# A nanobody at the surface of a DUF5678 protein

The starting design is a 125-residue nanobody that finds no convincing placement on its target, a DUF5678 domain-containing protein from the Parcubacteria group. Every structure and outcome here is a computed prediction, not a laboratory measurement.

Target sequence: MSEKFIGKNIKLSLEFDRYLSKHPDTFKKIPKGACVVITVKGDDAFNRQSKILVDKTRTKTRKCIEARKEGSRWILQPSAV

Starting design: QVQLQESGGGTVQPGGSLKLSCSAAPEFMSDSYLIGWFRQAPGQEREFVAGISQSDGSTYYADSVKGRFTISRDNAMNAVYLQMNSVKAEDTAVYYCAALPWRNGMVQRARALYWGQGTQVTVSS

Predicted starting complex, target first:
Amino acid sequence: MSEKFIGKNIKLSLEFDRYLSKHPDTFKKIPKGACVVITVKGDDAFNRQSKILVDKTRTKTRKCIEARKEGSRWILQPSAV
Amino acid sequence: QVQLQESGGGTVQPGGSLKLSCSAAPEFMSDSYLIGWFRQAPGQEREFVAGISQSDGSTYYADSVKGRFTISRDNAMNAVYLQMNSVKAEDTAVYYCAALPWRNGMVQRARALYWGQGTQVTVSS
Repeated sequence: MSEKFIGKNIKLSLEFDRYLSKHPDTFKKIPKGACVVITVKGDDAFNRQSKILVDKTRTKTRKCIEARKEGSRWILQPSAV
Repeated sequence: QVQLQESGGGTVQPGGSLKLSCSAAPEFMSDSYLIGWFRQAPGQEREFVAGISQSDGSTYYADSVKGRFTISRDNAMNAVYLQMNSVKAEDTAVYYCAALPWRNGMVQRARALYWGQGTQVTVSS
């Protein structure tokens, strides 16, 4: 797993955290204890790595939610396996 | 109740060295966290600098600092350090210590991210 992917994942995680602080309605949609997979519209290479990594963190009793960045917006979706 | 506190910022000449310290609450030294340094220059977004995973001690560096900065930890002192060598003008920023919930190379979003107050580093002639 490359440092480029890890660095981008950390950066996007921080961006998402800032977005949630400004959008409490979006924050309320994330269940406690849910894992969140970050994806970016138009970046298939990053999205593949992000989804592979989330499978290593998923448990049988916890579902993941996809946080998809589309420009300056974040869209929450149920995570496809 | 102080969760993360930075120290060691200041003014340094180009090519010089500076060591930053982050005092972390003991829970952040546990296997569930990455402790890292981030920085923000005026007018810029906060960017990742370096991190150390508490579970296995793996270190991660941004390309812009690799080979110049070294992250380390002292579990007995609940501290994480950033040794900055060969500093450049572009290293001027407020440096933040952060605790990120961490598993298998991914930030875990089920828990809040924790940030220190920041310490200013200024590289000037």

Numbering runs sequentially along each chain, without an antibody scheme. Each variant is made from the best design so far, the reference, and compared with it. Residues belong to the binder unless marked as the target's.

## The far end of CDR3

Q: What happens with serine in place of Ala112 and phenylalanine in place of Leu113?

A: The modelled interaction gets stronger, and this variant becomes the reference. A definite placement appears, with Phe113 against target Ser13, Leu14 and Asp17, while Ser112 just grazes that aspartate. A broad ring plausibly suits this helical surface, though the two replacements share the credit.

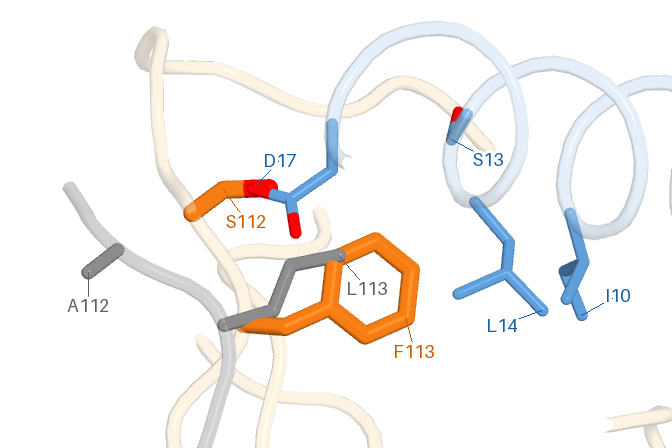
Phe113 and Ser112 near target Ile10, Ser13, Leu14 and Asp17, with old side chains gray, new ones orange and target residues blue. The close-ups each come from a single predicted structure, whose polar contacts are dashed; the discussion ignores those that don't recur across predictions.

Q: How does isoleucine in place of Ala110 fare, together with phenylalanine in place of Arg111?

A: The variant ranks lower and is set aside. Position 110 trades target Ile30 for Val36, while Phe111 loses the arginine's contact with target Phe27 and finds no lasting partner. Gln108's hydrogen bond to target Arg62 also goes. Greasier side chains apparently need somewhere to settle.

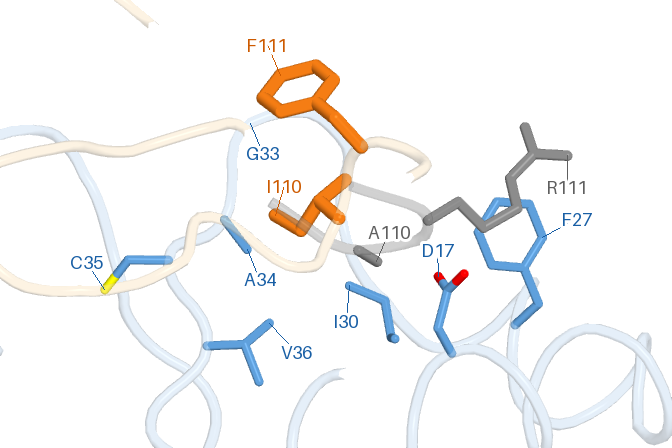
Ile110 and Phe111 with target Asp17, Phe27, Ile30 and Val36.

## Along the CDR3 loop

Q: What about histidine in place of Trp102 and alanine in place of Val107?

A: The modelled interaction gets much weaker, so the reference stands. Trp102 lies against target Ile6 and Ile10, and Val107 against target Ser13, but the variant has no reliable placement at all. Both replacements remove nonpolar surface, and either could be responsible.

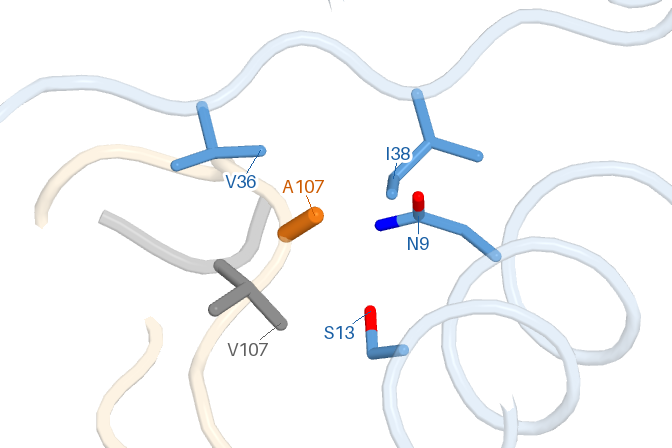
Ala107 with target Asn9, Ser13, Val36 and Ile38.

Q: Suppose we put glycine in place of both Asn104 and Arg109?

A: This ranks higher, and both glycines carry forward. Position 104 loosens its contact with target Thr57, and position 109 stops brushing target Arg62. Met106 gains target Phe5 and Ser50, although Trp102 loses target Ile6 and Ala110 loses target Ile30. Extra flexibility, or one less positive charge near the target's arginine, may help the loop settle.

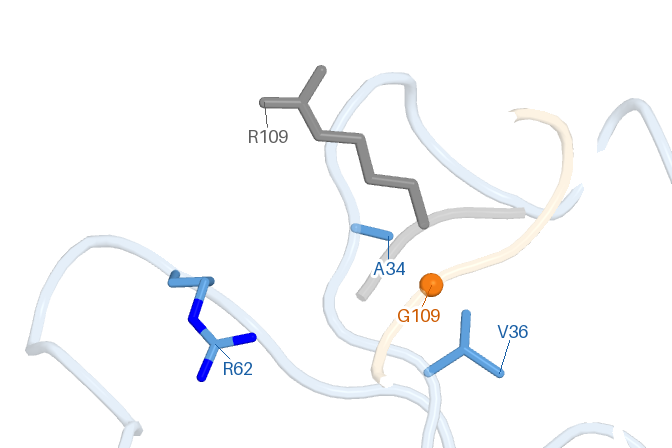
Gly109 with target Ala34, Val36 and Arg62.

Q: What does tyrosine in place of Phe113 do?

A: It makes the modelled interaction far weaker, and phenylalanine stays. The ring keeps target Ser13 but loses Leu14 and Asp17, while Met106 and Gln108 also give up contacts. New contacts from Tyr61 and Trp102 do not compensate. The added hydroxyl probably fits poorly, since a polar group is costly to bury without a partner.

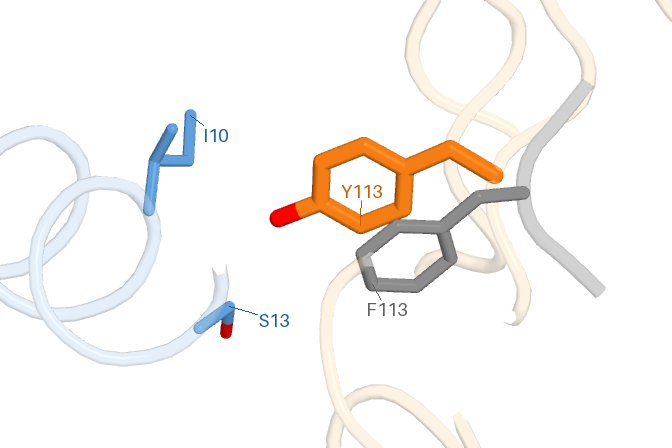
Tyr113 with target Ile10 and Ser13, the old binder laid onto the new pose.

Q: What follows from arginine in place of Leu100, glycine in place of Arg103 and asparagine in place of Gly109?

A: The variant ranks much lower and is dropped. The binder sits differently, with Arg100 hydrogen bonding to target Asn9 and Ser13, where leucine lay against target Ile10. Gly103 removes a like-charge approach to target Arg62 but makes only faint contacts, and Asn109 loses the glycine's light touch on the target. With the whole arrangement changed, no single cause can be identified.

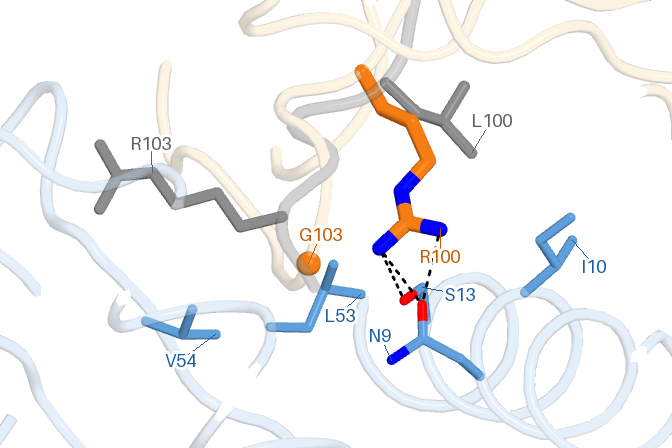
Arg100 and Gly103 with target Asn9, Ile10, Ser13, Leu53 and Val54, the old binder laid onto the new pose.

Q: And asparagine in place of Val107?

A: The modelled interaction weakens sharply, so valine remains. Val107 rests on target Ile10 and Ser13, and its backbone hydrogen bonds to target Asn9. Asparagine loses all of this as the binder shifts, and merely skims target Gly33 through Val36 and Arg62. Glu45 gains a salt bridge to target Arg18, but a nonpolar anchor at 107 seems to matter more.

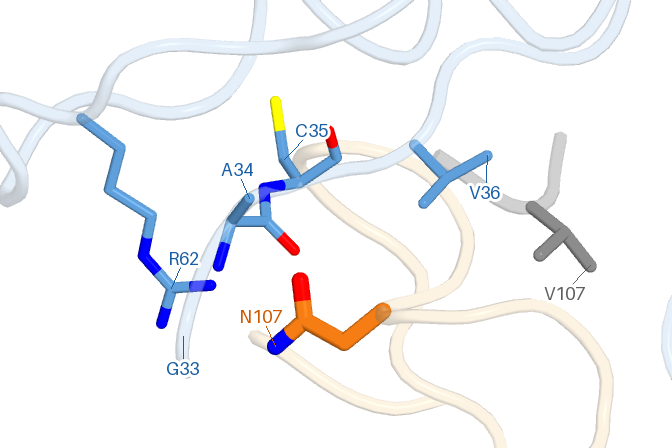
Asn107 with target Gly33 through Val36 and Arg62, the old binder laid onto the new pose.

Q: How does glutamate in place of Gly109 compare?

A: The ranking is essentially unchanged, and the reference keeps glycine. Glutamate leans on target Gly33, where glycine brushes target Ala34 and Val36. Ala110 gains a backbone hydrogen bond to that Gly33 but loses target Phe16, and Glu45 pairs with target Arg18. The gains and losses seem to cancel.

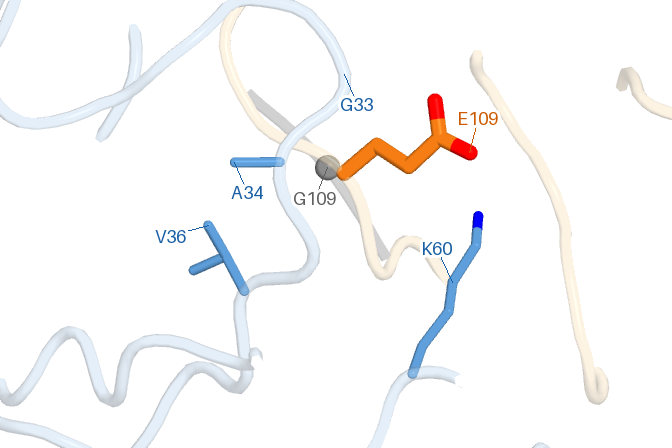
Glu109 with target Gly33, Ala34, Val36 and Lys60.

## Both sides of CDR3

Q: What comes of valine in place of Leu100, isoleucine in place of Ala110 and proline in place of Arg111?

A: The modelled interaction strengthens, and all three enter the reference. Ile110 extends the alanine's contact with target Phe16 to include Phe27 and Val36. Val100 gives up target Ile10, and Pro111 gives up target Phe27 and Ile30, including a hydrogen bond. Isoleucine may fill the nonpolar patch while proline stiffens the loop. Ile110 also appears in the lower-ranking variant with Phe111, so its context evidently matters.

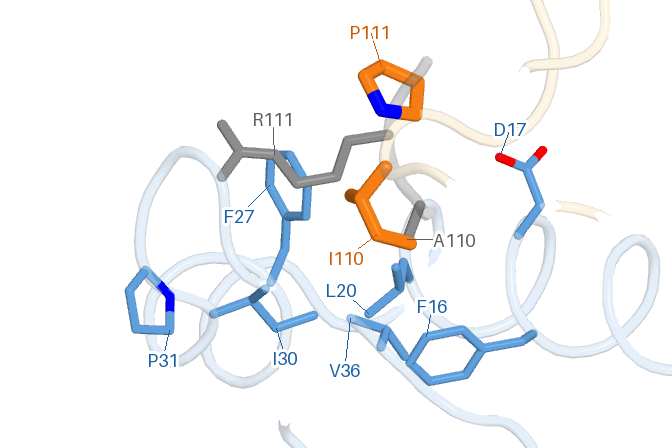
Ile110 and Pro111 with target Phe16, Leu20, Phe27, Ile30 and Val36.

Q: Now take threonine in place of Gly105 and serine in place of Phe113. What results?

A: A steep fall in rank, and neither is kept. No dependable placement remains. Gly105 lightly meets target Met1, Phe5 and Ile6, where threonine might crowd the loop, and serine cannot cover the helix as Phe113 does. Their effects cannot be separated.

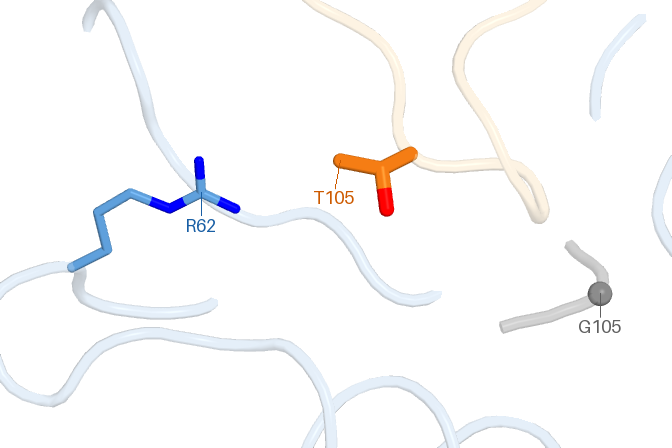
Thr105 near target Arg62, the variant laid onto the earlier design's pose.

Q: What is the effect of lysine in place of Pro101?

A: The variant ranks higher and takes over as the reference. Neither residue makes lasting contact with the target, so the benefit is presumably indirect, perhaps through a freer backbone. Pro111 now meets target Ser13 and Phe16, and Tyr61's backbone hydrogen bonds to target Glu3. Meanwhile Ile110 leaves target Phe16 and Val36, and Val107 leaves target Ile10.

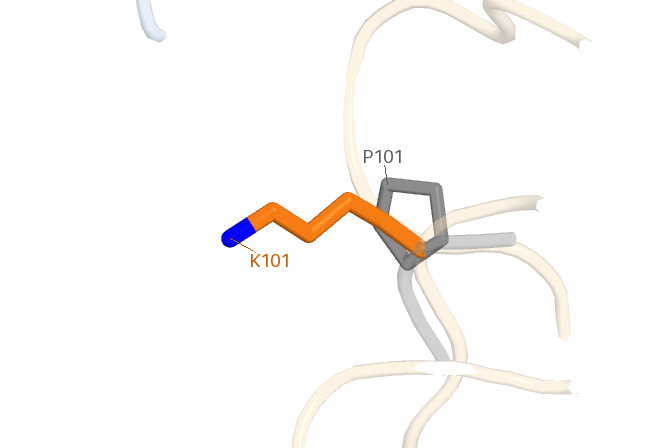
Lys101, with no target residue close enough to be drawn.

Q: How about leucine in place of Gly109?

A: The modelled interaction becomes much weaker, and glycine stays. Leucine exchanges light contact with target Ala34 and Val36 for target Gly33, and Phe113 loses a backbone hydrogen bond to target Asp17. Glutamate reaches the same Gly33 without penalty in an earlier reference, so size alone is a poor explanation, and the contacts leave the drop largely unexplained.

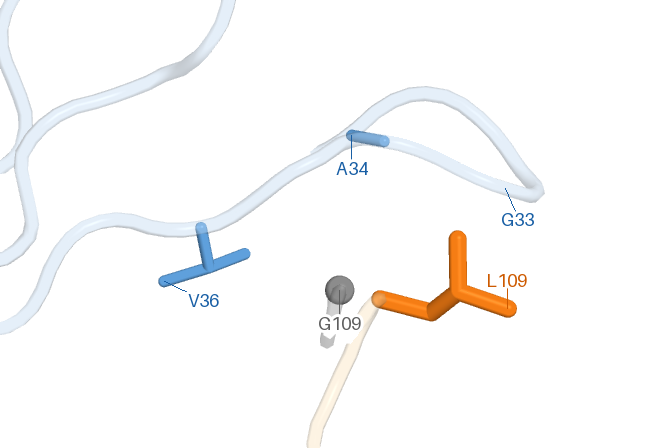
Leu109 with target Gly33, Ala34 and Val36.

Q: Where do glycine in place of Ile110 and alanine in place of Ser112 leave us?

A: Far lower in rank, with the reference unchanged. Ile110 nestles against target Phe27 and Ile30, whereas glycine hardly reaches Phe27. Position 112 grazes target Asp17 either way. Hydrogen bonds from Val107 to target Asn9 and from Gln108 to target Thr57 also vanish. Emptying the nonpolar patch is the likelier cause, though it is not isolated.

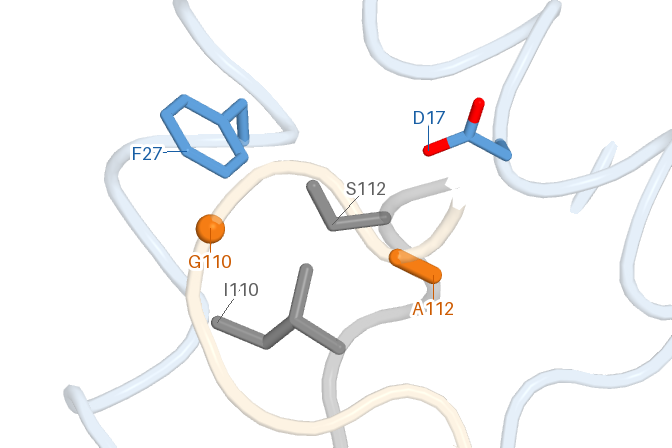
Gly110 and Ala112 with target Asp17 and Phe27, the old binder laid onto the new pose.

## The middle of CDR3 and CDR2

Q: What if we use asparagine in place of Met106 and leucine in place of Val107?

A: The modelled interaction is far weaker, and the pair is discarded. Position 106 trades target Leu53 and Val54 for a hydrogen bond to target Thr57. Leu107 keeps target Ser13, but its backbone bonds to target Val36 instead of Asn9. Pro111 loses target Phe16, and Phe113 its bond to target Asp17, suggesting a loop pulled out of position.

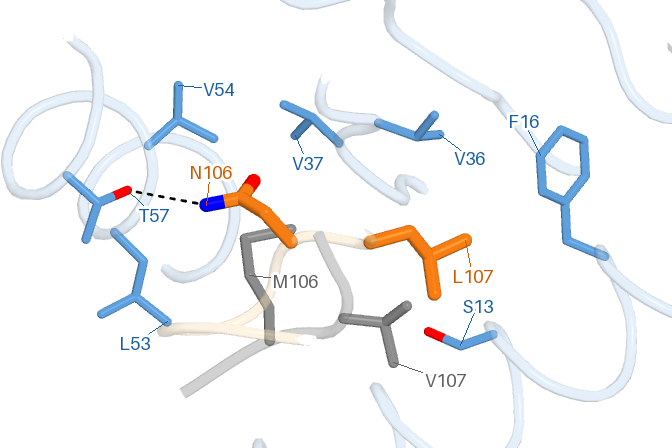
Asn106 and Leu107 with target Ser13, Val36, Leu53, Val54 and Thr57, the old binder laid onto the new pose.

Q: Consider valine in place of CDR2's Tyr60, isoleucine in place of Val107 and leucine in place of Pro111. How do they rank?

A: Much lower, so none carries forward. Val60 keeps target Ile6 and adds Glu3, while Ile107 preserves valine's contacts and adds target Ile10. Leu111 moves from target Ser13 and Phe16 to Asp17 and Phe27. Gln108 and Phe113 lose their hydrogen bonds, possibly because the loop needs proline's constraint.

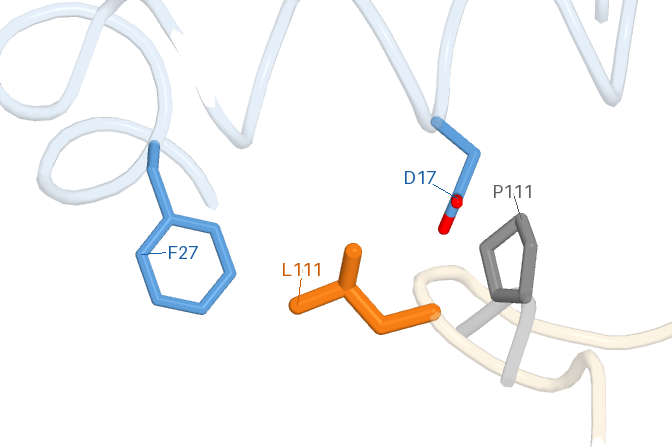
Leu111 with target Asp17 and Phe27, the old binder laid onto the new pose.

Q: And phenylalanine in place of Met106, with leucine in place of Pro111?

A: The modelled interaction weakens greatly, and the reference holds. Phe106 leaves target Leu53 and Val54 and only skims Val36. Leu111 leaves target Ser13 and Phe16 and only skims Asp17. Gln108 and Phe113 again lose their hydrogen bonds. Both newcomers are hydrophobic, so shape probably matters too.

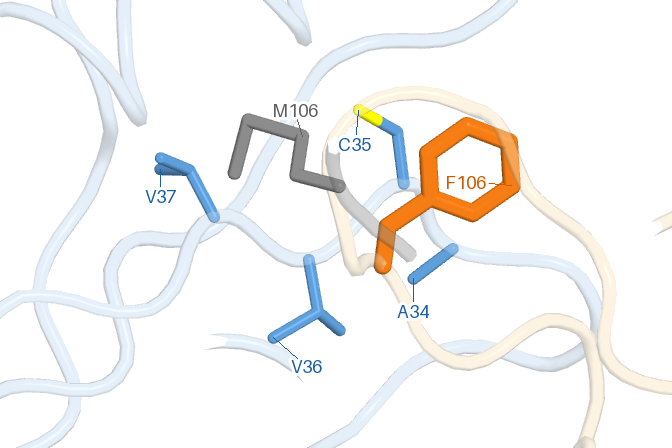
Phe106 with target Ala34 through Val37, the old binder laid onto the new pose.

Q: What do asparagine in place of Tyr60 and serine in place of Ile110 bring?

A: A much lower rank, and both are left behind. Asn60 still meets target Ile6, but Ser110 only brushes target Leu20, Phe27 and Ile30, and Gln108 loses its bond to target Thr57. A small polar side chain likely serves this greasy patch poorly, although Asn60 may contribute.

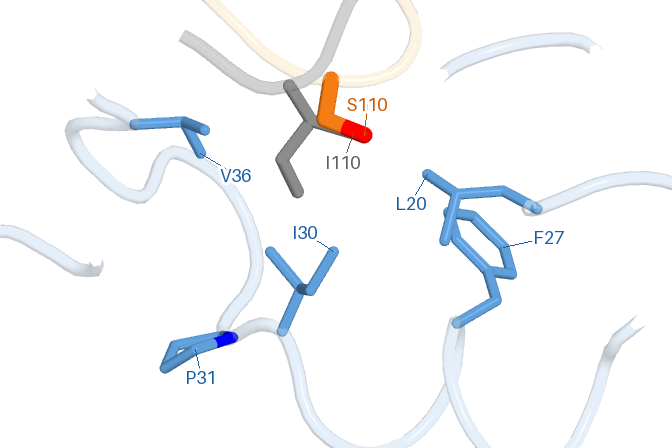
Ser110 with target Leu20, Phe27, Ile30, Pro31 and Val36.

Q: What does asparagine in place of Met106 do alone?

A: The modelled interaction gets much weaker, so methionine stays. Asparagine keeps target Leu53 and hydrogen bonds to target Asn9, but loses target Val54. The hydrogen bonds from Gln108 and Phe113 also disappear. Methionine's long, flexible, nonpolar chain seems to fit here in a way that a new polar contact cannot replace.

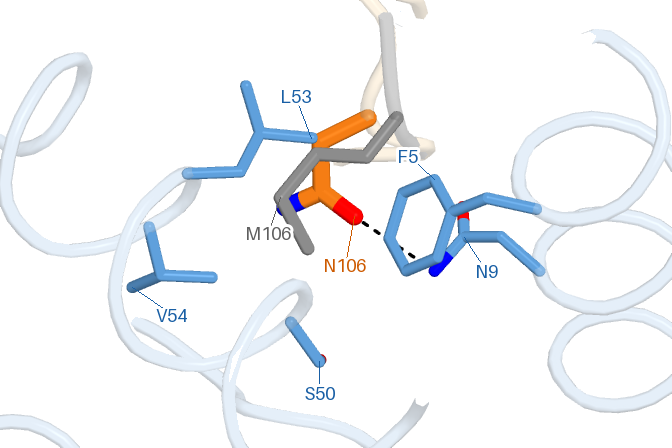
Asn106 with target Phe5, Asn9, Ser50, Leu53 and Val54.

## The whole interface

The best design is the variant that introduces Lys101. It also carries Val100, Gly104, Gly109, Ile110, Pro111, Ser112 and Phe113. It ranks far above the start, and its interface is predicted with confidence.

Final design: QVQLQESGGGTVQPGGSLKLSCSAAPEFMSDSYLIGWFRQAPGQEREFVAGISQSDGSTYYADSVKGRFTISRDNAMNAVYLQMNSVKAEDTAVYYCAAVKWRGGMVQGIPSFYWGQGTQVTVSS

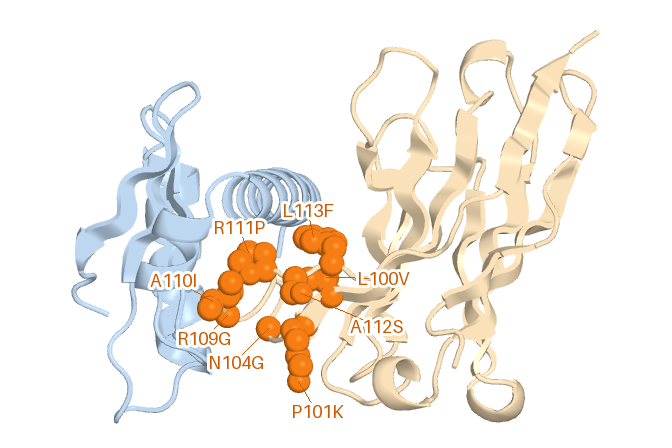
The final complex, target pale blue and binder pale orange, with side chains that differ from the start as orange spheres.

The predictions favor nonpolar coverage of the target's helices. Trp102 covers target Ile6 and Ile10, Val107 meets target Ser13, and Phe113 spans target Ser13, Leu14 and Asp17. Tyr60 and the framework's Phe38, Phe48 and Trp115 add to the same face. Flexible Met106 suits target Leu53 and Val54, branched Ile110 suits target Phe27 and Ile30, and compact Pro111 sits against target Ser13 and Phe16.

Polar links complete the modelled fit. The backbones of Val107, Phe113 and Tyr61 bond to target Asn9, Asp17 and Glu3 respectively, Gln108 bonds to target Thr57, and Lys66 forms a salt bridge with target Glu3. The predictions also prefer lysine to proline at 101, away from the target.

The clearest things to avoid, each tested alone, are asparagine at 106 or 107, leucine at 109 and tyrosine at 113. Shrinking 110 or putting leucine at 111 also looks unfavorable, though only in combinations. Above all, the predictions favor well-fitted nonpolar side chains that leave the loop's hydrogen bonds intact.